The starting design was a 64-residue minibinder set against an integrating conjugative element protein from Halomonadaceae. It lay with its two helices across a helical face of the target, while a strand ran alongside the neighbouring target loops.

Target sequence: MERHHPRRWLAAFGLCACLVGPALAEPAIEVFTTAGEPAVNVPSGVAVIELDAPGRLDAELSQDLPADPDVAAALMRERMSTPEWQETADRYADSYLGLARAWQLGLEKVPAVVIDGRYVIYGQPDVAEALREAERLMGQEGRR

Starting binder sequence: MTTEEILKKLFEEATFLYENYGEDEPEEEDEDGDGRYISLKYIVFKHLPKLIALIELLEEKEKQ

Modelled complex:
């Protein structure tokens, strides 16, 4: 199994200050799952982020949209201009927050277990095991 | 940051990368694996057209 290290994807974006622990969101552990591969052995208090959430909502909202992207965009614009849409638009926007978080963290792929927004274990859907692997990677955290 | 601001940053960064990635779609599986991984770029690029539409609409509502 290959270890997956970030290469130059941050540099490809040209961003300087990509990530600095947000003062409000302080999740120790975040799990990003694939659409069809659920996390297992998830400890309490661990955030599990399913990247197919936007797809579910999108299917609900755009099932009748025409294939022409210009017509589809115009129809969505009309729907989104009504007062009743505001709650739906917030749900829709919120459904992308997990994807935006994964992107902000600079993840290359999923599944991924992220610790303190810094250490990433890829390809281990067993979260308890991923945490043990991460503890070894941190090496110095240890306490007997 | 608000949800809208977060999504605008995702959209801007992903669009910039997409335009520089070229016309080939990213591979769904990040290689080296045997199908156990899904590329984040692939996921984001698949959602990009719908993100664009959503953000344009949100911007129009904010414009006064």

On the binder's first helix, Thr3, Ile6 and Leu7 covered the target's Ala93, Tyr96 and Leu97, and Leu10, Glu13, Ala14 and Leu17 gathered around target Trp103. The second helix stretched from Leu40, also beside that tryptophan, to Leu57, which touched target Met80. Binder Ile38 and Leu40 made backbone hydrogen bonds with target Val110 and Glu108, respectively.

All structures and binding outcomes here were computed predictions, and none was measured experimentally. Each trial applied one or more swaps to the template, meaning the best design so far, and was judged against it.

In the first trial, T3Y was expected to weaken binding. Binder Thr3 had rested against target Ala93 and Leu97 at the start of the first helix. With tyrosine there, the complex could not be modelled reliably, so its new contacts were unknown. An aromatic ring may have been a poor fit for a spot that held a small side chain.

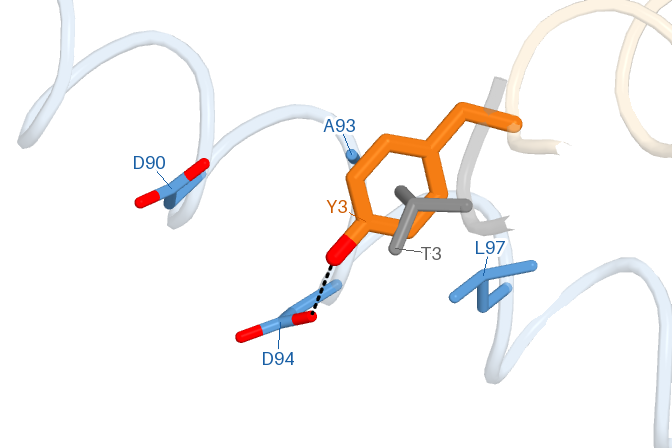
The T3Y swap, with the old side chain in gray, the new one in orange, and target Asp90, Ala93, Asp94 and Leu97 in blue. These views use one predicted model apiece and draw its polar contacts as dashes; the discussion ignores those that don't recur across predictions.

Predicted binding deteriorated after E13K. Binder Glu13, on the first helix, had lain against target Trp103 and formed a hydrogen bond with it. Lysine reverses the charge and cannot accept a hydrogen bond from the indole NH, which may have mattered, but the variant gave no dependable pose in which to check.

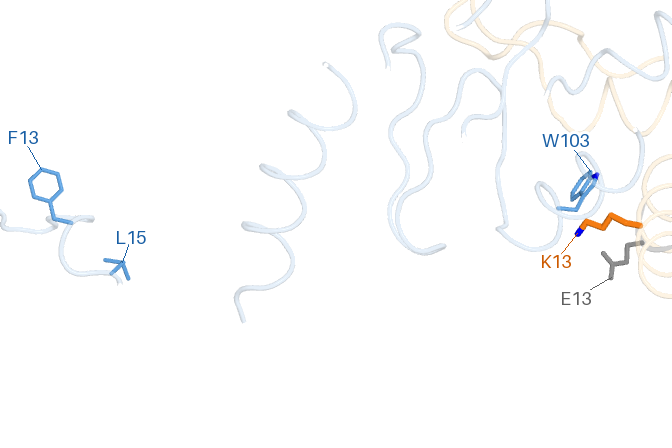
The E13K swap, shown with target Phe13, Leu15 and Trp103.

When it came to T3E+E13K, modelled binding got much worse. The pair replaced both the threonine beside target Ala93 and Leu97 and the glutamate beside target Trp103, and the binder's placement became uncertain. Since the loss exceeded that of E13K alone, T3E probably added to it, perhaps by bringing a charge up against nonpolar side chains.

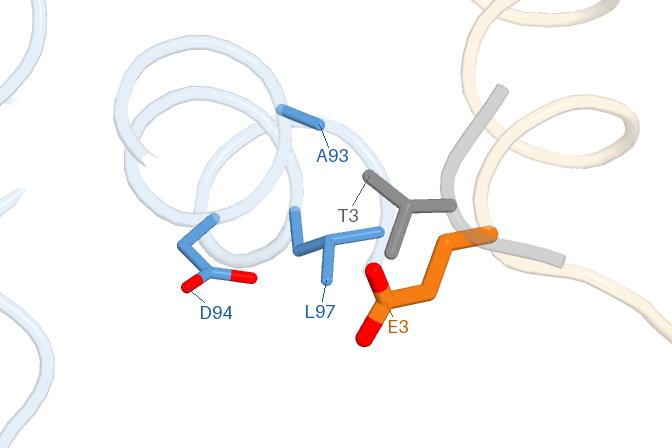
The T3E swap, shown with target Ala93, Asp94 and Leu97.

With L51N, computed binding came out far weaker than for the template. The binder's Leu51, in the middle of the second helix, had leaned on the ring of target Tyr96. No trustworthy pose emerged with asparagine, which is polar and less suited to a helix. The likely cost was the nonpolar cover over that ring.

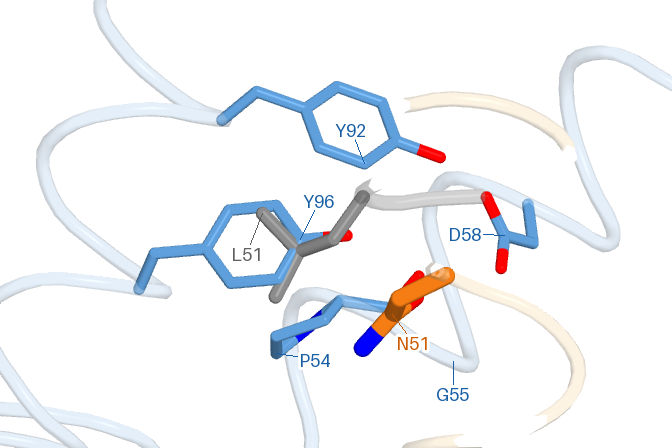
The L51N swap, shown with target Pro54, Asp58, Tyr92 and Tyr96.

K41D weakened predicted binding sharply. Binder Lys41, near the start of the second helix, had only grazed target Trp103, and the aspartate variant could not be placed with confidence. So light a contact did not explain so large a loss, although the reversal of charge may have played a part.

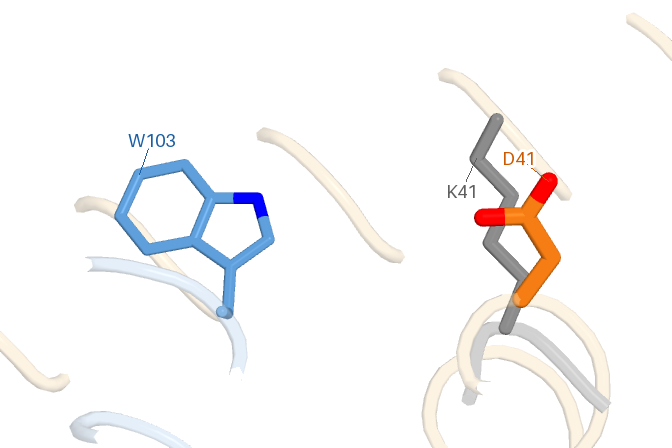
The K41D swap, shown with target Trp103.

Following E13M, the binder was predicted to hold the target less tightly. Methionine gave up the glutamate's hydrogen bond to target Trp103 and lay against Leu99, Ala100 and Trp103 in a shifted pose. Binder Phe16 reached target Trp103, while binder Leu10 left that ring and met target Tyr96. Binder Thr3 and Leu7 lost target Leu97 and Tyr96, respectively. The new nonpolar contacts apparently did not repay what was lost in the shift.

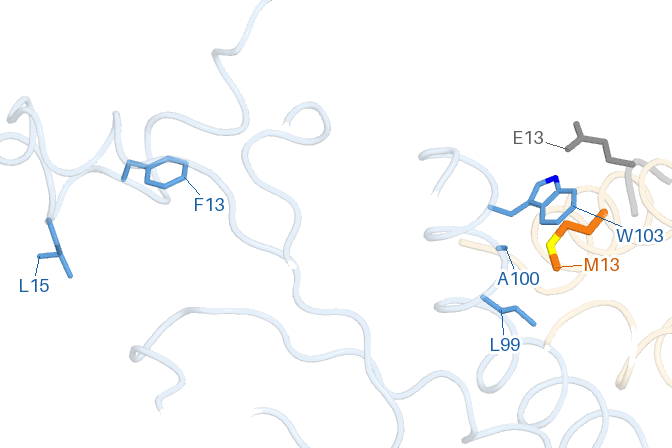
The E13M swap, shown with target Leu99, Ala100 and Trp103.

L40A was expected to weaken binding greatly. At the head of the second helix, binder Leu40 had nestled among target Ala102, Trp103 and Leu107 while its backbone bonded to Glu108. The alanine variant had no reliable pose. Alanine can make the same backbone bond, so the loss more plausibly came from leaving that hydrophobic niche unfilled.

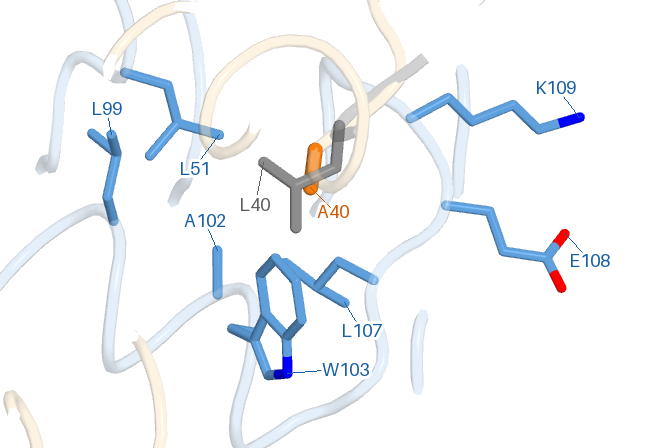
The L40A swap, shown with target Ala102, Trp103, Leu107 and Glu108.

Modelled binding deteriorated severely after L7P. Binder Leu7 had sat against target Ala93 and Tyr96, and no convincing arrangement was found once it was replaced. Proline lacks the backbone NH that a helix needs, so it may have distorted the first helix as well as removing the leucine's contacts.

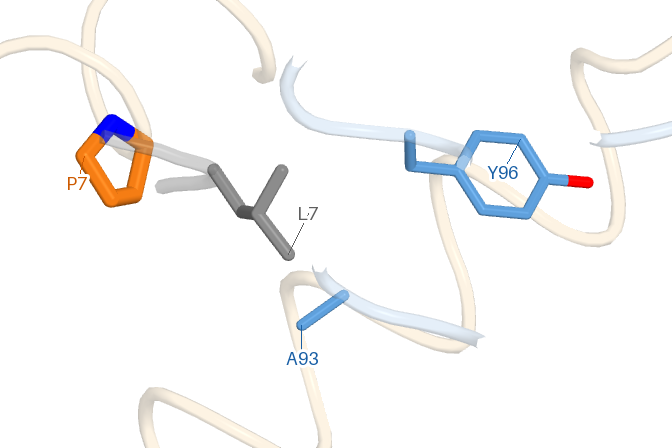
The L7P swap, shown with target Ala93 and Tyr96.

As for T3M, predicted binding got much worse. Methionine is chemically compatible with target Ala93 and Leu97, which binder Thr3 had touched, yet the pose became uncertain. Taken with the tyrosine and glutamate variants, this suggested that the position suited a short side chain. Threonine can also stabilize the start of a helix, which offered another possible reason.

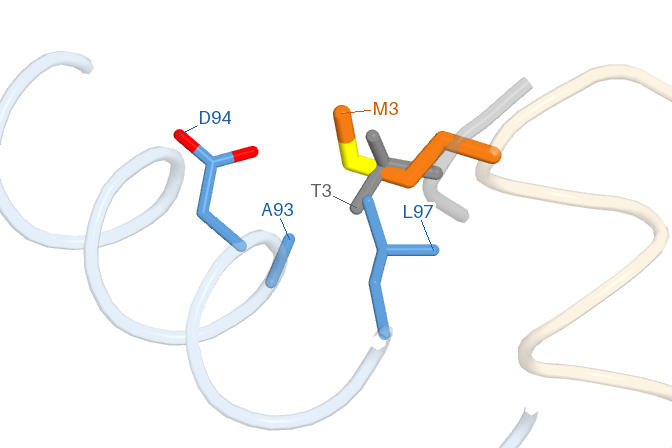
The T3M swap, shown with target Ala93, Asp94 and Leu97.

With E13V, computed binding came out about equal to the template's. The pose shifted, and valine met target Tyr96, Leu97 and Ala100 in place of Trp103. Binder Thr3 and Ile6 lost their former partners, Ile6 moved to target Ala89 and Asp90, and the backbone of binder Met1 bonded to target Gln86. The glutamate's hydrogen bond thus seemed replaceable when a different fit compensated, as it apparently had not with lysine or methionine. The starting design remained the template.

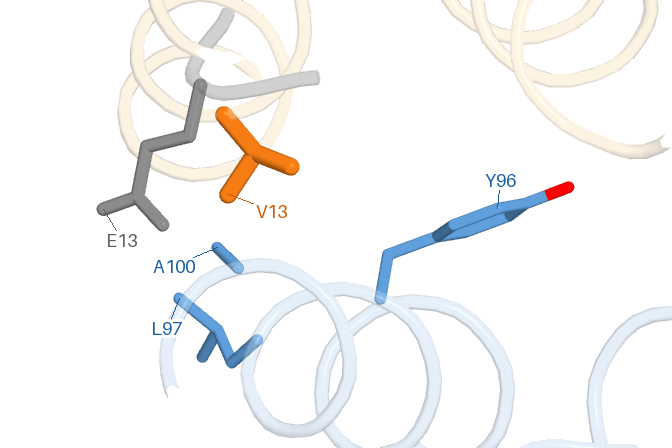
The E13V swap, with the old binder laid onto the new pose, shown with target Tyr96, Leu97 and Ala100.

L57Y improved predicted binding by a large margin. Toward the end of the second helix, binder Leu57 had touched target Met80, whereas tyrosine lay against Trp85 and Ala89. Binder Leu54 also gained target Ala89, while binder Thr3 let go of target Ala93. The longer, flat side chain probably suited the neighbouring tryptophan and seated this end of the helix more firmly. L57Y was carried forward into the template.

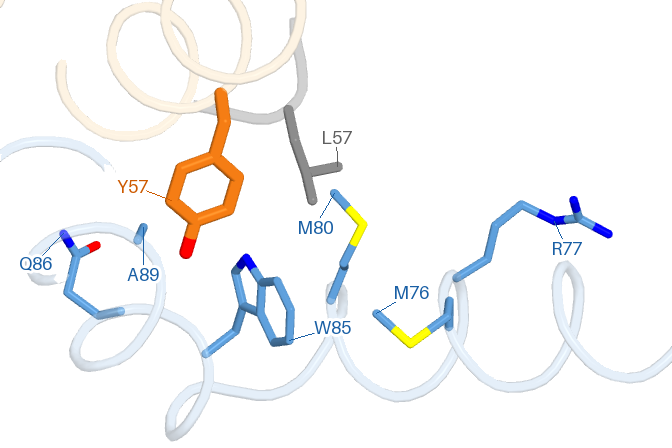
The L57Y swap, shown with target Met80, Trp85, Gln86 and Ala89.

Following L10I, the binder was expected to bind far less tightly. In the template, binder Leu10 reached from the first helix to target Leu99, Ala100 and Trp103. Isoleucine kept Ala100 and Trp103 but lost Leu99, and binder Thr3 regained target Ala93. The two side chains are alike in size and hydrophobicity, so shape was the likely cause, with isoleucine branching closer to the backbone.

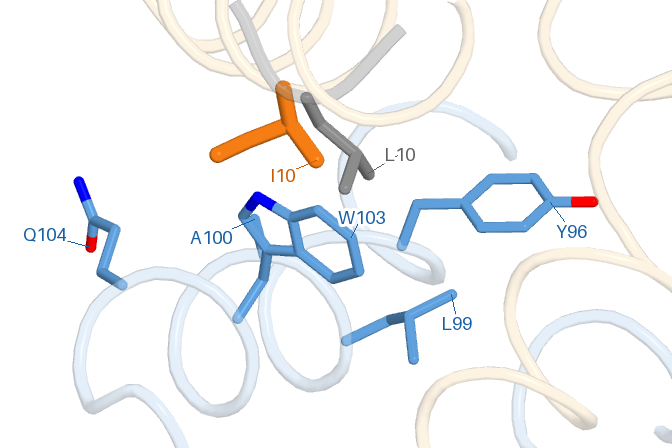
The L10I swap, shown with target Leu99, Ala100 and Trp103.

Y18K had no appreciable effect on modelled binding. Neither tyrosine nor lysine at this first-helix position kept up any contact with the target, which fitted the outcome. A salt bridge appeared between binder Arg36 and target Glu37 without evident benefit, and the swap was not kept.

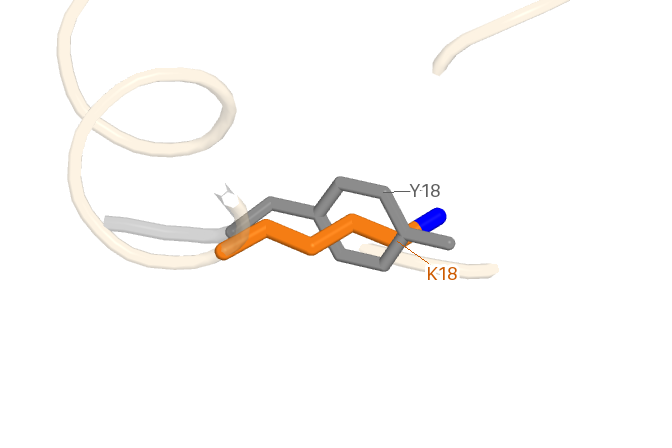
The Y18K swap, with no target residue near enough to be drawn.

L10W+I43L was expected to weaken binding greatly. Tryptophan at binder position 10 kept the leucine's contacts with target Leu99, Ala100 and Trp103 and added Tyr96. On the second helix, Leu43 touched target Leu99, as isoleucine had, and also the target's Leu51. Binder His47, however, lost its hydrogen bond to target Tyr96. The bulky indole may have crowded the middle of the interface, but neither swap was tried alone, so the loss could not be assigned to either.

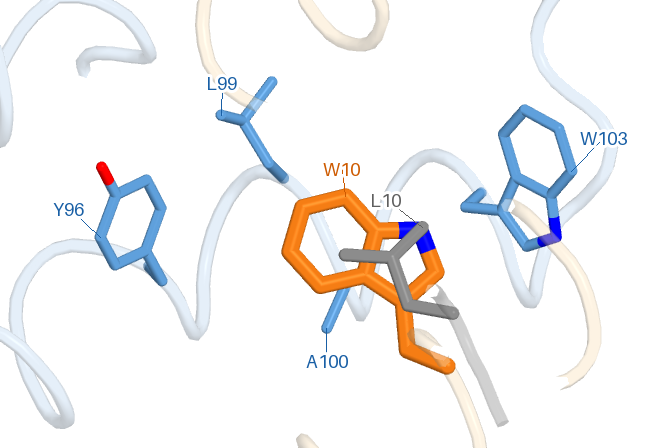
The L10W swap, shown with target Tyr96, Leu99, Ala100 and Trp103.

Predicted binding improved after G35R. Binder Gly35 sat in a loop and had no lasting contact with the target. Arginine reached across to form a salt bridge with target Glu133, donate a hydrogen bond to the backbone of Tyr122 and rest against Gly123. Elsewhere, binder Glu28 paired with target Lys109, and binder Leu10 slipped off target Leu99, so that contact alone was unlikely to explain the L10I result. A long, positive side chain seemed well matched to this edge of the site, with its carboxylate and accessible backbone. G35R joined L57Y in the template.

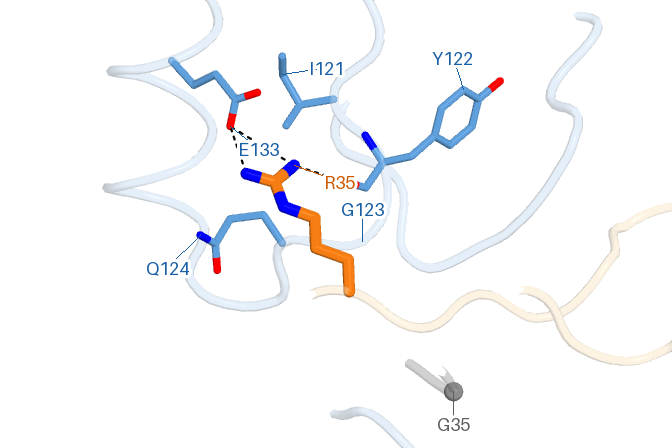
The G35R swap, with the old binder laid onto the new pose, shown with target Tyr122, Gly123 and Glu133.

When it came to E4L+L54F, computed binding got better. Binder position 4, on the first helix, made no steady contact as either glutamate or leucine. On the second helix, Phe54 touched the same target residues as leucine had: Ala89, Tyr92, Ala93 and Tyr96. The surrounding packing adjusted, with binder Leu7 trading target Ala93 for Leu97, binder Leu10 regaining target Leu99, and binder Ile43 moving from target Leu99 to Leu51. A phenyl ring may have filled the space by the tyrosines more fully, and Leu4 may have steadied its helix, but their effects were not separated. Both swaps entered the template.

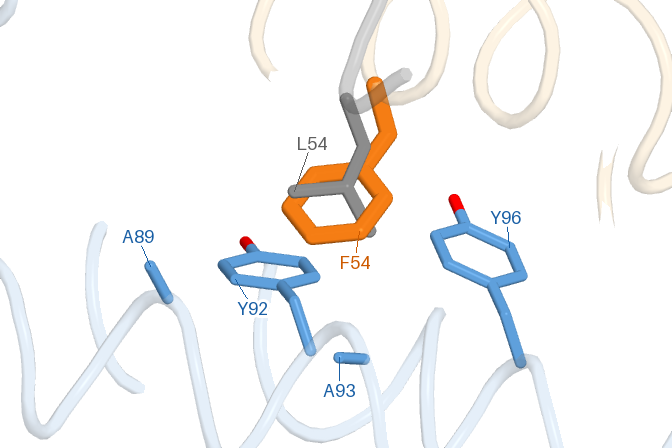
The L54F swap, shown with target Ala89, Tyr92, Ala93 and Tyr96.

With L40N+L51M, predicted binding came out about level with the template's. Binder Asn40 gave up the leucine's packing against target Ala102, Trp103 and Leu107, but kept the backbone bond to Glu108 and added a hydrogen bond to the backbone of Leu107. Binder Met51 stayed against target Tyr96 and also bonded to it through the backbone. Binder Val44 picked up target Leu99, and binder His47 bonded to the backbone of target Gly55. These gains may have offset the lost packing, with asparagine offering a side-chain bond that alanine could not. Neither swap was kept.

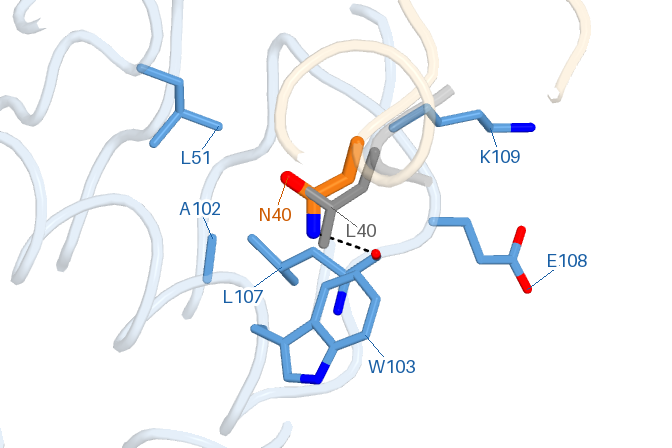
The L40N swap, shown with target Ala102, Trp103, Leu107 and Glu108.

E28Q left modelled binding essentially unchanged. Glu28, on the binder's first strand, had formed a salt bridge with target Lys109, which the neutral glutamine only brushed. The bridge therefore appeared to contribute little, as is common for charge pairs exposed to water. The template kept its glutamate.

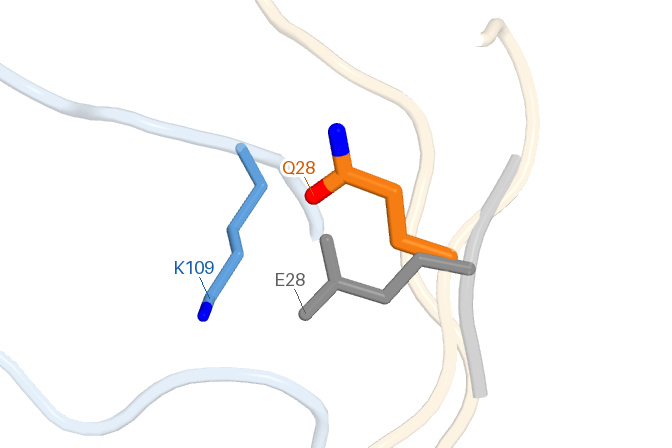
The E28Q swap, shown with target Lys109.

The best design overall carried E4L+G35R+L54F+L57Y. It was predicted to bind far better than the starting design, and its interface was modelled with confidence.

Final binder sequence: MTTLEILKKLFEEATFLYENYGEDEPEEEDEDGDRRYISLKYIVFKHLPKLIAFIEYLEEKEKQ

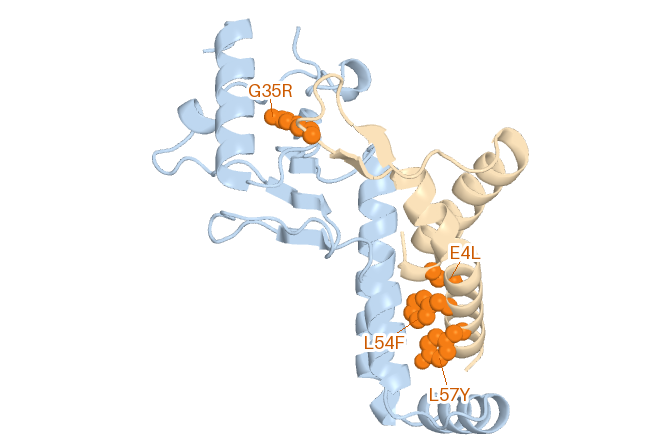
The whole final complex, with the target in pale blue, the binder in pale orange, and the side chains changed by E4L+G35R+L54F+L57Y as orange spheres.

The predictions favored a binder that covered the target helix around Tyr96 and Trp103 with closely fitting nonpolar side chains. Binder leucines 7, 10, 40 and 51 carried this core, beside the backbone bonds from Ile38 and Leu40 to target Val110 and Glu108. Asparagine at 40 together with methionine at 51 was an even trade. Farther along the second helix, the predictions favored aromatic rings: most clearly Tyr57, which in the final design lay against target Met80, Trp85 and Ala89, and possibly Phe54, which was tried only with Leu4. At the loop edge they favored Arg35, reaching target Glu133 and the backbone of Tyr122. Binder Thr3 and Lys41 were best left alone, position 13 accepted glutamate or, in a shifted pose, valine, and positions 18 and 28 tolerated the swaps tried.

By the same predictions, the changes to avoid in the binder were larger side chains at 3, proline at 7, isoleucine at 10, tryptophan at 10 combined with leucine at 43, lysine or methionine at 13, alanine at 40, aspartate at 41 and asparagine at 51. Added reach was favored at the edges of this site, while its centre appeared to depend on keeping a close fit.